The target is an alcohol dehydrogenase from Micrococcales, possibly a single domain of it: MRRCSRTACAAEAVATLTYDYADSMAVLGPLAFTREPHSYDLCARHAERTSAPRGWQIIRHVTLGEVGFTA

The starting antibody Fv, with heavy (H:) and light (L:) chains each numbered sequentially, is: VH: EVQLVQSGAEVKKPGSSVKVSCKASGGTFSKSIISWVRQAPGQGLEWMGVIILEFGTINYAQKFQGRVTITADESTSTAYMELSSLRSEDTAVYYCARGGDNFDDYSGFLYWGQGTLVTVSS VL: NFMLTQPHSVSESPGKTVTISCTRSSGSIGIYFVQWYQQRPGSAPTTVIYDDDYRHSGVPDRFSGSIDSSSNSASLTISGLKTEDEADYYCQSYDISTYELVFGGGTKLTVL

Modelled complex:
């Protein structure tokens, strides 16, 4: 079972957040099949509340029709 | 465990500048997200800005834009905050603070420095 | 652009329970996580609660955080009060419209 990466969270992961430092993008998508560098598994709660600093974009491809947030 | 140790108290004249240091130990400095927060006597906490070392980004609170400069030196694991054109209302304790080692740790703090008192007197 | 409003002071006796509120003036409190910081007199702040309701390492389980969507507020609850809990408490959240961190005004807790 893959678990949420957030400290002290024991919930099951349902999404993967991947940082692309070269393009200043954070991509939140379905739970990745394989581990990638700079990727983090998240439960629904932490996935829904992920934010970005100035100059970065979050692209959301989460199941159930969630639309990506852009700054 | 992450520890943040700041430089000592300073007394400054109006119109001058101050540069406060924040030396980090523990964790990985190149992945650090370090903010600066100040507290005037008897007042609350006020966020000044952040440096996100892994992403190479810096963001300043609008109130301080143009007067504050945040930098870091990886060779010494030290972050700096410089505030220019000092006024008496800049008298405060200045804190550095850091999030955890997780993604999205720029929106809150787990570790705080001990504080640096800066007194601006005419 | 929002404010986080806290009561200026609260007091309660040792062994009792106190709740400190943190009300968001506009937009939903649930959009971004709320943190709680403790500051004892003469000391730097320390983190007690992050991500609305998670205790930081070493924080006693008598500290808890919660969110109430109906009042648009966060709360810090301290049960079994001890004299060592006497401190200032600040809530904090994130403002995506300005990319700034916003603190509440702080609450002075007195344990009588």
């Amino acid at each position: 079972m893959r678990r949420c990466s957030r400290t002290a969270c024991a919930a099951e992961a349902v999404a993967t957040l991947t940082y692309d430092y070269a393009d200043s993008m954070a991509v939140l998508g379905p739970l990745a099949f394989t581990r990638e560098p700079h990727s983090y598994d998240l439960c629904a709660r932490h996935a829904e509340r992920t934010s970005a600093p100035r100059g970065w974009q979050i692209i959301r491809h989460v199941t159930l029709g969630e639309v990506g947030f852009t700054a | 465990e992450v520890q943040l140790v700041q430089s000592g108290a300073e007394v400054k004249k109006p119109g001058s500048s101050v540069k406060v240091s924040c030396k980090a130990s523990g964790g990985t400095f190149s992945k650090s997200i370090i903010s600066w927060v100040r507290q005037a006597p008897g007042q609350g906490l006020e966020w000044m800005g952040v440096i996100i070392l892994e992403f190479g980004t810096i963001n300043y609170a609008q109130k301080f834009q143009g007067r504050v400069t945040i930098t870091a030196d990886e060779s010494t694991s030290t972050a700096y905050m410089e505030l220019s054109s000092l006024r008496s209302e800049d008298t405060a304790v200045y804190y550095c603070a850091r999030g955890g080692d997780n993604f999205d740790d720029y929106s809150g703090f787990l570790y705080w420095g001990q504080g640096t008192l800066v007194t601006v007197s005419s | 652009n929002f404010m986080l409003t806290q009561p200026h002071s609260v007091s309660e006796s040792p062994g009792k329970t106190v709740t400190i509120s943190c009300t968001r003036s506009s937009g939903s409190i649930g959009i971004y996580f709320v943190q709680w910081y403790q500051q004892r007199p003469g000391s730097a702040p320390t983190t007690v609660i992050y991500d609305d309701d998670y205790r930081h390492s070493g924080v006693p389980d008598r500290f808890s955080g919660s969110i109430d969507s109906s009042s648009n507020s966060a709360s810090l609850t301290i049960s079994g009060l001890k004299t060592e809990d006497e401190a200032d408490y600040y809530c904090q959240s994130y403002d995506i419209s300005t990319y700034e961190l916003v603190f509440g005004g702080g609450t002075k807790l007195t344990v009588l």

All structures and effects here come from computed predictions of the interface, with nothing measured in a laboratory.

Step 1, H:E54M + L:Y54T, scores about level with the starting design, which remains the current lead. Methionine still rests against target Y21 but loses glutamate's hydrogen bond to it. The small threonine only grazes target A8, where tyrosine covered A8, C9 and H46. These contacts appear dispensable here.

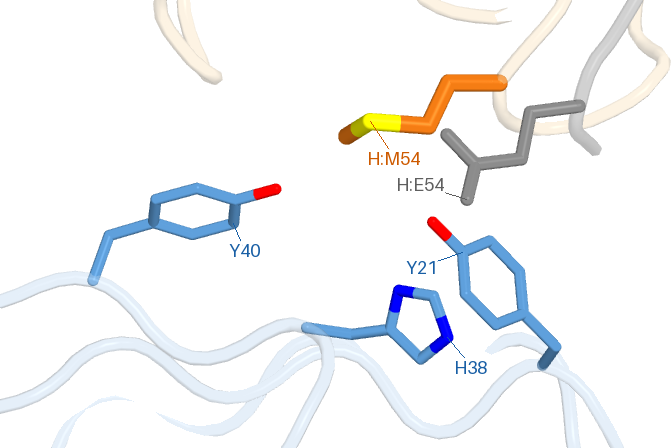
H:E54M is shown with the old side chain in gray, the new one in orange, and target Y21, H38 and Y40 in blue. Each close-up shows one of several predicted models, with close polar atoms joined by dashes; the description keeps to bonds found in a majority of the models.

Step 2, H:F103L + L:Y32E, leaves predicted binding essentially unchanged and is not kept. Leucine preserves the nonpolar contact with target Y19 and Y40 but no longer reaches L42. Glutamate replaces packing against target S51 with a hydrogen bond, and H:D104 gains a salt bridge to target R6. The gains and losses may cancel.

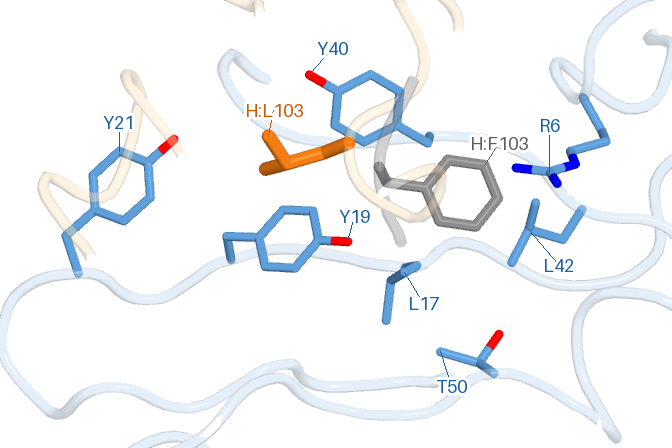
H:F103L is shown with target Y19, Y40 and L42.

Step 3, L:I31E + L:D53W + L:T98W + L:Y99E, is predicted to impair binding. The swaps remove an aspartate paired with target R45 and a ring lying against target P53 and R54, while adding two bulky tryptophans. The variant cannot be placed reliably, so the cause stays open.

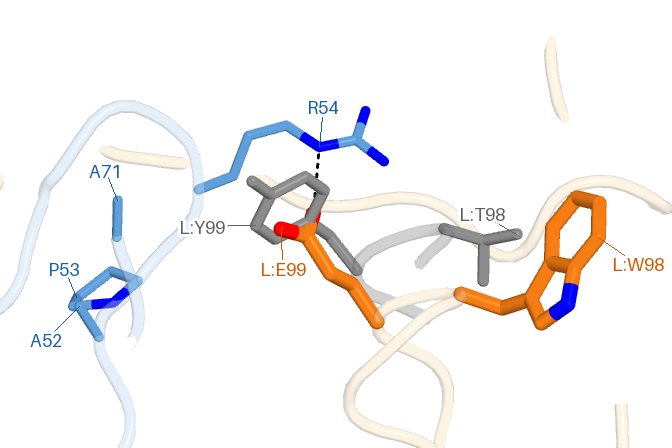
L:Y99E + L:T98W appear beside target A52, P53 and R54.

In step 4, H:N59Y + L:Y99M scores below the current lead. Both original residues touch target R54, the asparagine through a hydrogen bond. Changing them together may loosen the hold on that arginine, although the new contacts are uncertain.

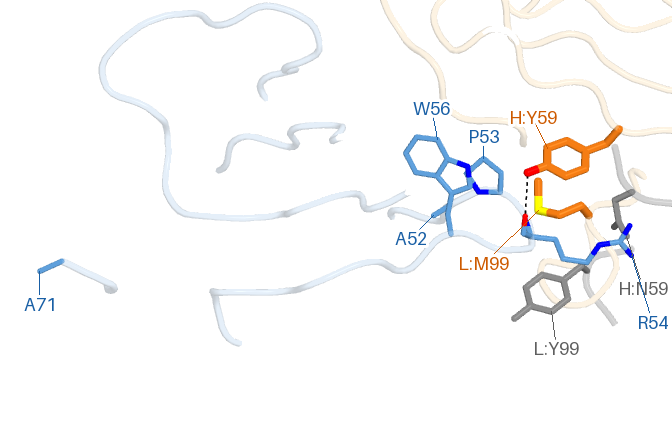
L:Y99M + H:N59Y are drawn with target P53, R54 and W56.

Step 5, H:F55K + L:D52H, is predicted to impair binding severely. Lysine brings a charge to a position nestled among target Y19, Y21 and W56. Histidine removes the negative charge that pairs with R45 and R49 on the target helix. Either could be costly, but there is no dependable structure to check.

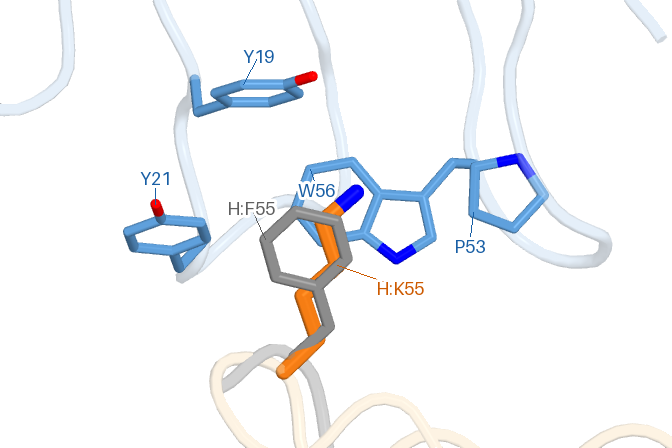
H:F55K is laid onto the earlier design's pose, beside target Y19, Y21 and W56.

With L:F33D + L:Y94A, step 6 scores below the current lead. The phenylalanine lies across target R45, H46 and R49, and the tyrosine against target S51. The new arrangement is unresolved, but an added acid near the arginines apparently cannot make up for losing both rings.

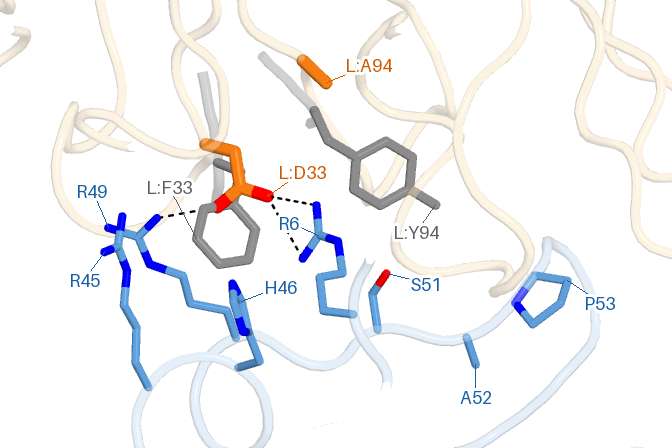
L:F33D + L:Y94A are shown with target R45, H46, R49 and S51.

Step 7, H:D104S + L:D52Y, scores far below the current lead. The heavy-chain aspartate hydrogen bonds to target S51, and the light-chain one bridges target R45 and R49; their replacements cannot be positioned with confidence. A second large drop involving L:D52 suggests that its charge matters, though neither step changes it alone.

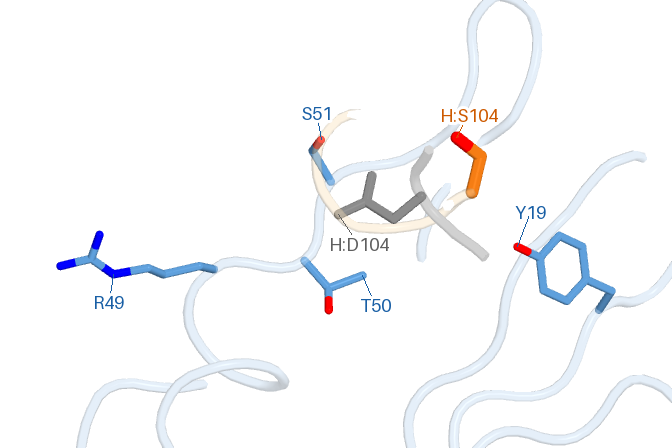
H:D104S appears with target R49, T50 and S51.

For step 8, H:F55Y + H:N59Y, the prediction is greatly impaired binding. One swap adds a hydroxyl among the target's aromatic residues, and the other puts a large ring in place of a compact hydrogen-bond partner of target R54. No reliable pose emerges, but H:N59Y is a suspect because it also features in step 4.

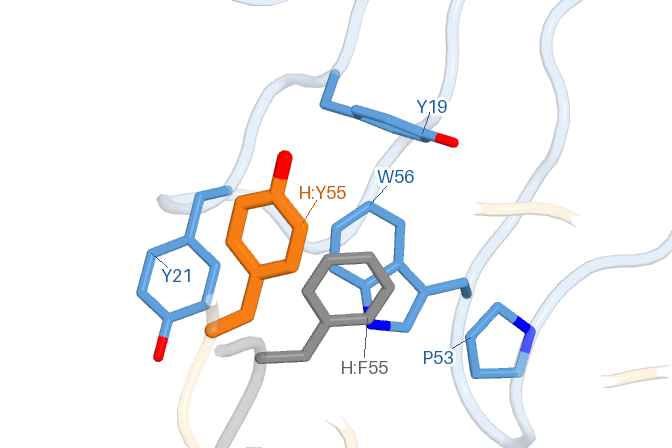
H:F55Y is drawn among target Y19, Y21, P53 and W56.

Step 9, H:F55Y + L:I31T, scores on a par with the current lead, still the starting design. Tyrosine keeps contact with target Y21 but loses Y19 and W56, while H:E54 also lets go of Y21. Threonine gives up only a faint contact with target R49. Since H:F55Y is tolerated here, the drop in step 8 more likely reflects H:N59Y or the pairing.

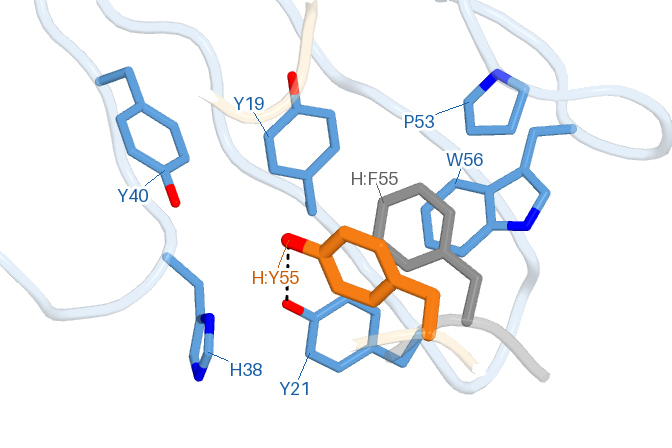
H:F55Y is shown with target Y19, Y21, Y40 and W56.

Step 10, H:F103L + L:Y99H, is predicted to impair binding. The leucine is tolerated in step 2, so suspicion falls on histidine, which may be a poor substitute for tyrosine against target P53 and R54. The modelled placement is too uncertain to confirm this.

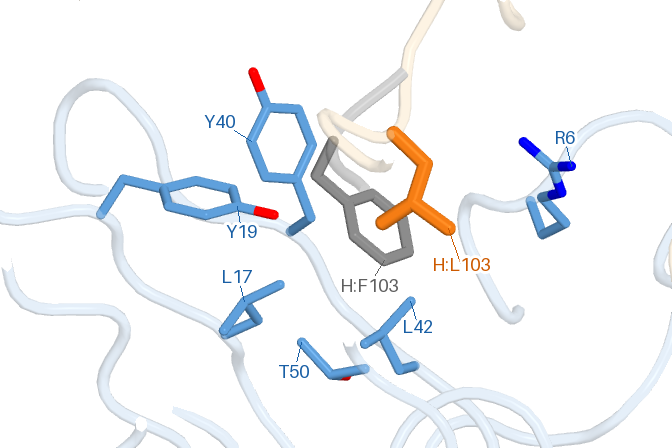
H:F103L appears beside target L17, Y19, Y40 and L42.

In step 11, H:F55L + L:Y99G scores above the current lead and replaces it. Leucine retains target Y19, Y21 and W56 and adds P53, suggesting that a branched nonpolar side chain fits this patch well. Nearby, H:T57 gains a hydrogen bond to target W56, and the H:E54 side chain moves from target Y21 to Y40. Glycine scarcely reaches target R54, and H:N59 loses its hydrogen bond there, so the pair advances despite some losses.

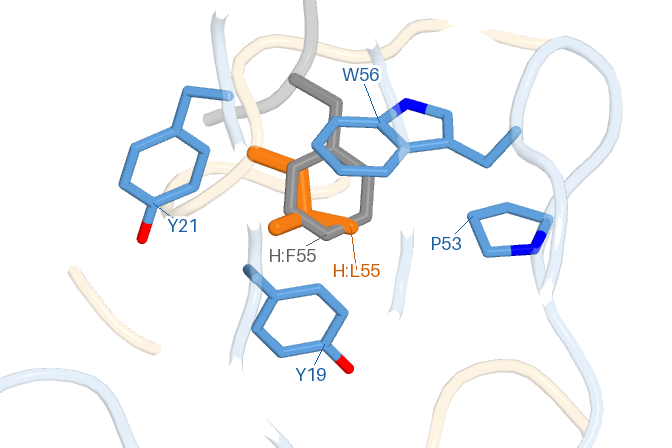
H:F55L is drawn among target Y19, Y21, P53 and W56.

Step 12, H:N102L + H:F103P + L:Y32D + L:G99Y, is predicted to improve binding and becomes the current lead. The restored tyrosine again covers target P53 and R54. Leucine trades a hydrogen bond to target S5 for packing across S5, R6 and Y40, while aspartate leaves target S51 and just brushes R49. Proline sits against target Y19 and Y40, and neighboring H:D104 gains contact with target L17 and a backbone hydrogen bond to Y19. Proline's rigidity may help shape this loop, but the four swaps share the result.

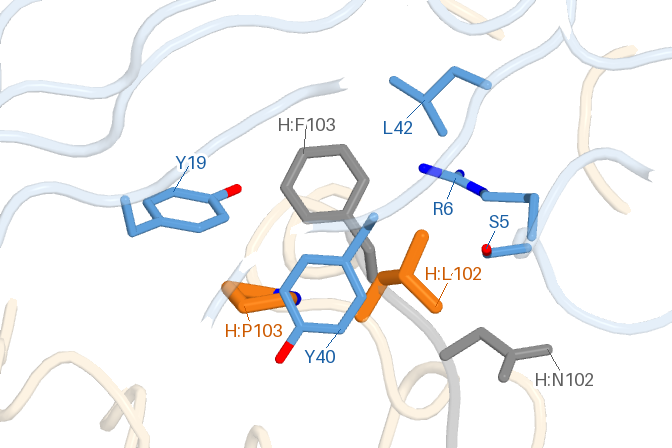
H:F103P + H:N102L are shown with target S5, R6, Y19 and Y40, the old binder laid onto the new pose.

Step 13, H:E54Q + H:P103I + H:D104A + L:F33Y, scores far below the current lead. Alanine forfeits aspartate's salt bridge to target R6 and its contacts with L17, Y19 and T50. Isoleucine keeps target Y19 but loses Y40. Glutamine still hydrogen bonds to target Y21 and Y40, and tyrosine exchanges packing against target R45 for a bond to its backbone. The depleted contacts at H:103 and H:104 offer a plausible explanation.

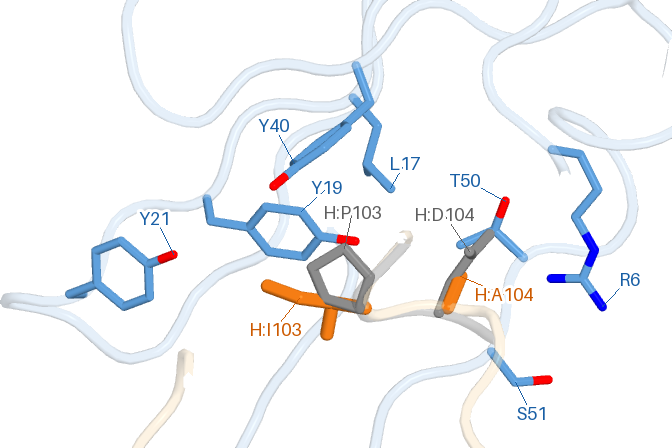
H:D104A + H:P103I appear with target R6, L17, Y19, Y40 and T50.

Step 14, H:L102N + L:F33W, is predicted to improve binding, and both swaps carry forward. Asparagine recovers a hydrogen bond to target S5 while staying against Y40. Tryptophan meets the same target residues as phenylalanine, R45, H46 and R49, but its broader, electron-rich ring may suit the arginines better. Either swap or both could be responsible.

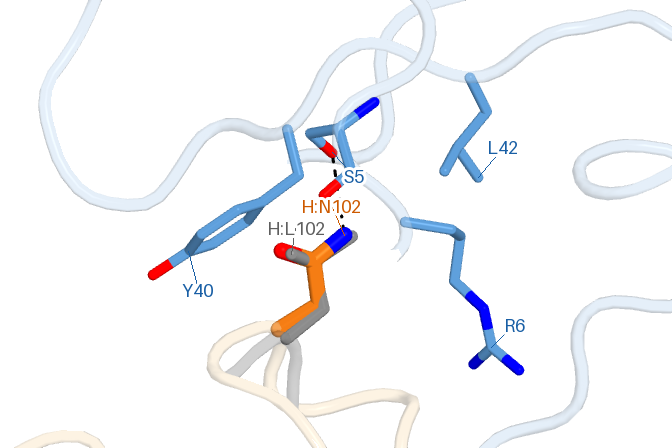
H:L102N is drawn beside target S5, R6 and Y40.

With H:N102L + H:P103R + L:W33Y + L:I96S, step 15 scores far below the current lead. Leucine loses target S5, arginine loses target Y19, and the H:D104 backbone no longer bonds to Y19. Tyrosine shifts from target R45 to R6, while serine alters only a marginal contact. As in step 13, replacing the proline and placing tyrosine at L:33 coincide, so their effects cannot be separated.

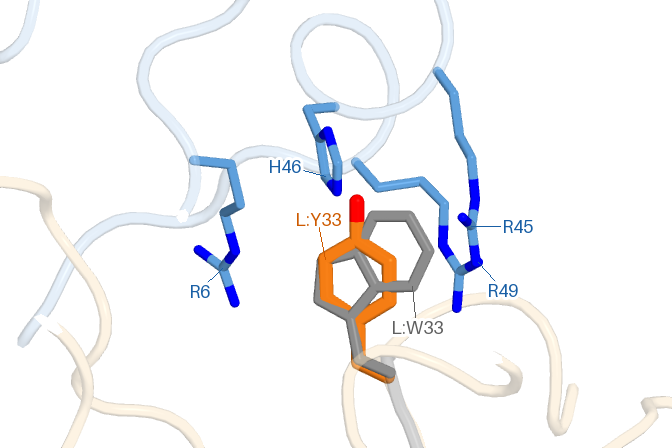
L:W33Y is shown with target R6, R45, H46 and R49.

The best design overall comes from step 14. It differs from the start by H:F55L + H:F103P + L:Y32D + L:F33W and scores far above it, with a confidently predicted interface: VH: EVQLVQSGAEVKKPGSSVKVSCKASGGTFSKSIISWVRQAPGQGLEWMGVIILELGTINYAQKFQGRVTITADESTSTAYMELSSLRSEDTAVYYCARGGDNPDDYSGFLYWGQGTLVTVSS VL: NFMLTQPHSVSESPGKTVTISCTRSSGSIGIDWVQWYQQRPGSAPTTVIYDDDYRHSGVPDRFSGSIDSSSNSASLTISGLKTEDEADYYCQSYDISTYELVFGGGTKLTVL

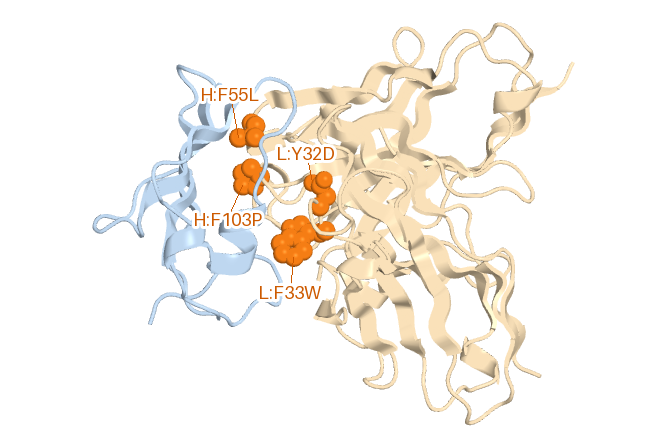
The whole final complex has the target in pale blue, the binder in pale orange, and side chains that differ from the start as orange spheres.

Against this target, the predictions favor acids facing the arginines: L:D52 and L:D53 at the helix bearing R45 and R49, and H:D104, H:D105 and L:D51 around R6. Beside those charges they favor tryptophan or phenylalanine at L:33, lying across the helix.

The target's aromatic surface appears to suit compact nonpolar side chains, with leucine at H:55 against Y19, Y21 and W56, and proline at H:103 against Y19 and Y40. Small polar asparagines at H:59 and H:102 meet target R54 and S5. Tyrosines at H:106 and L:99 cover the target loop from S51 to R54, although glycine at L:99 is tolerated alongside H:L55.

The choices to avoid, all inferred from combined swaps, are removing the acids at L:52 or H:104, placing positive charge at H:55 or H:103, and using tyrosine at H:59, tyrosine or aspartate at L:33, or glutamate, methionine or histidine at L:99.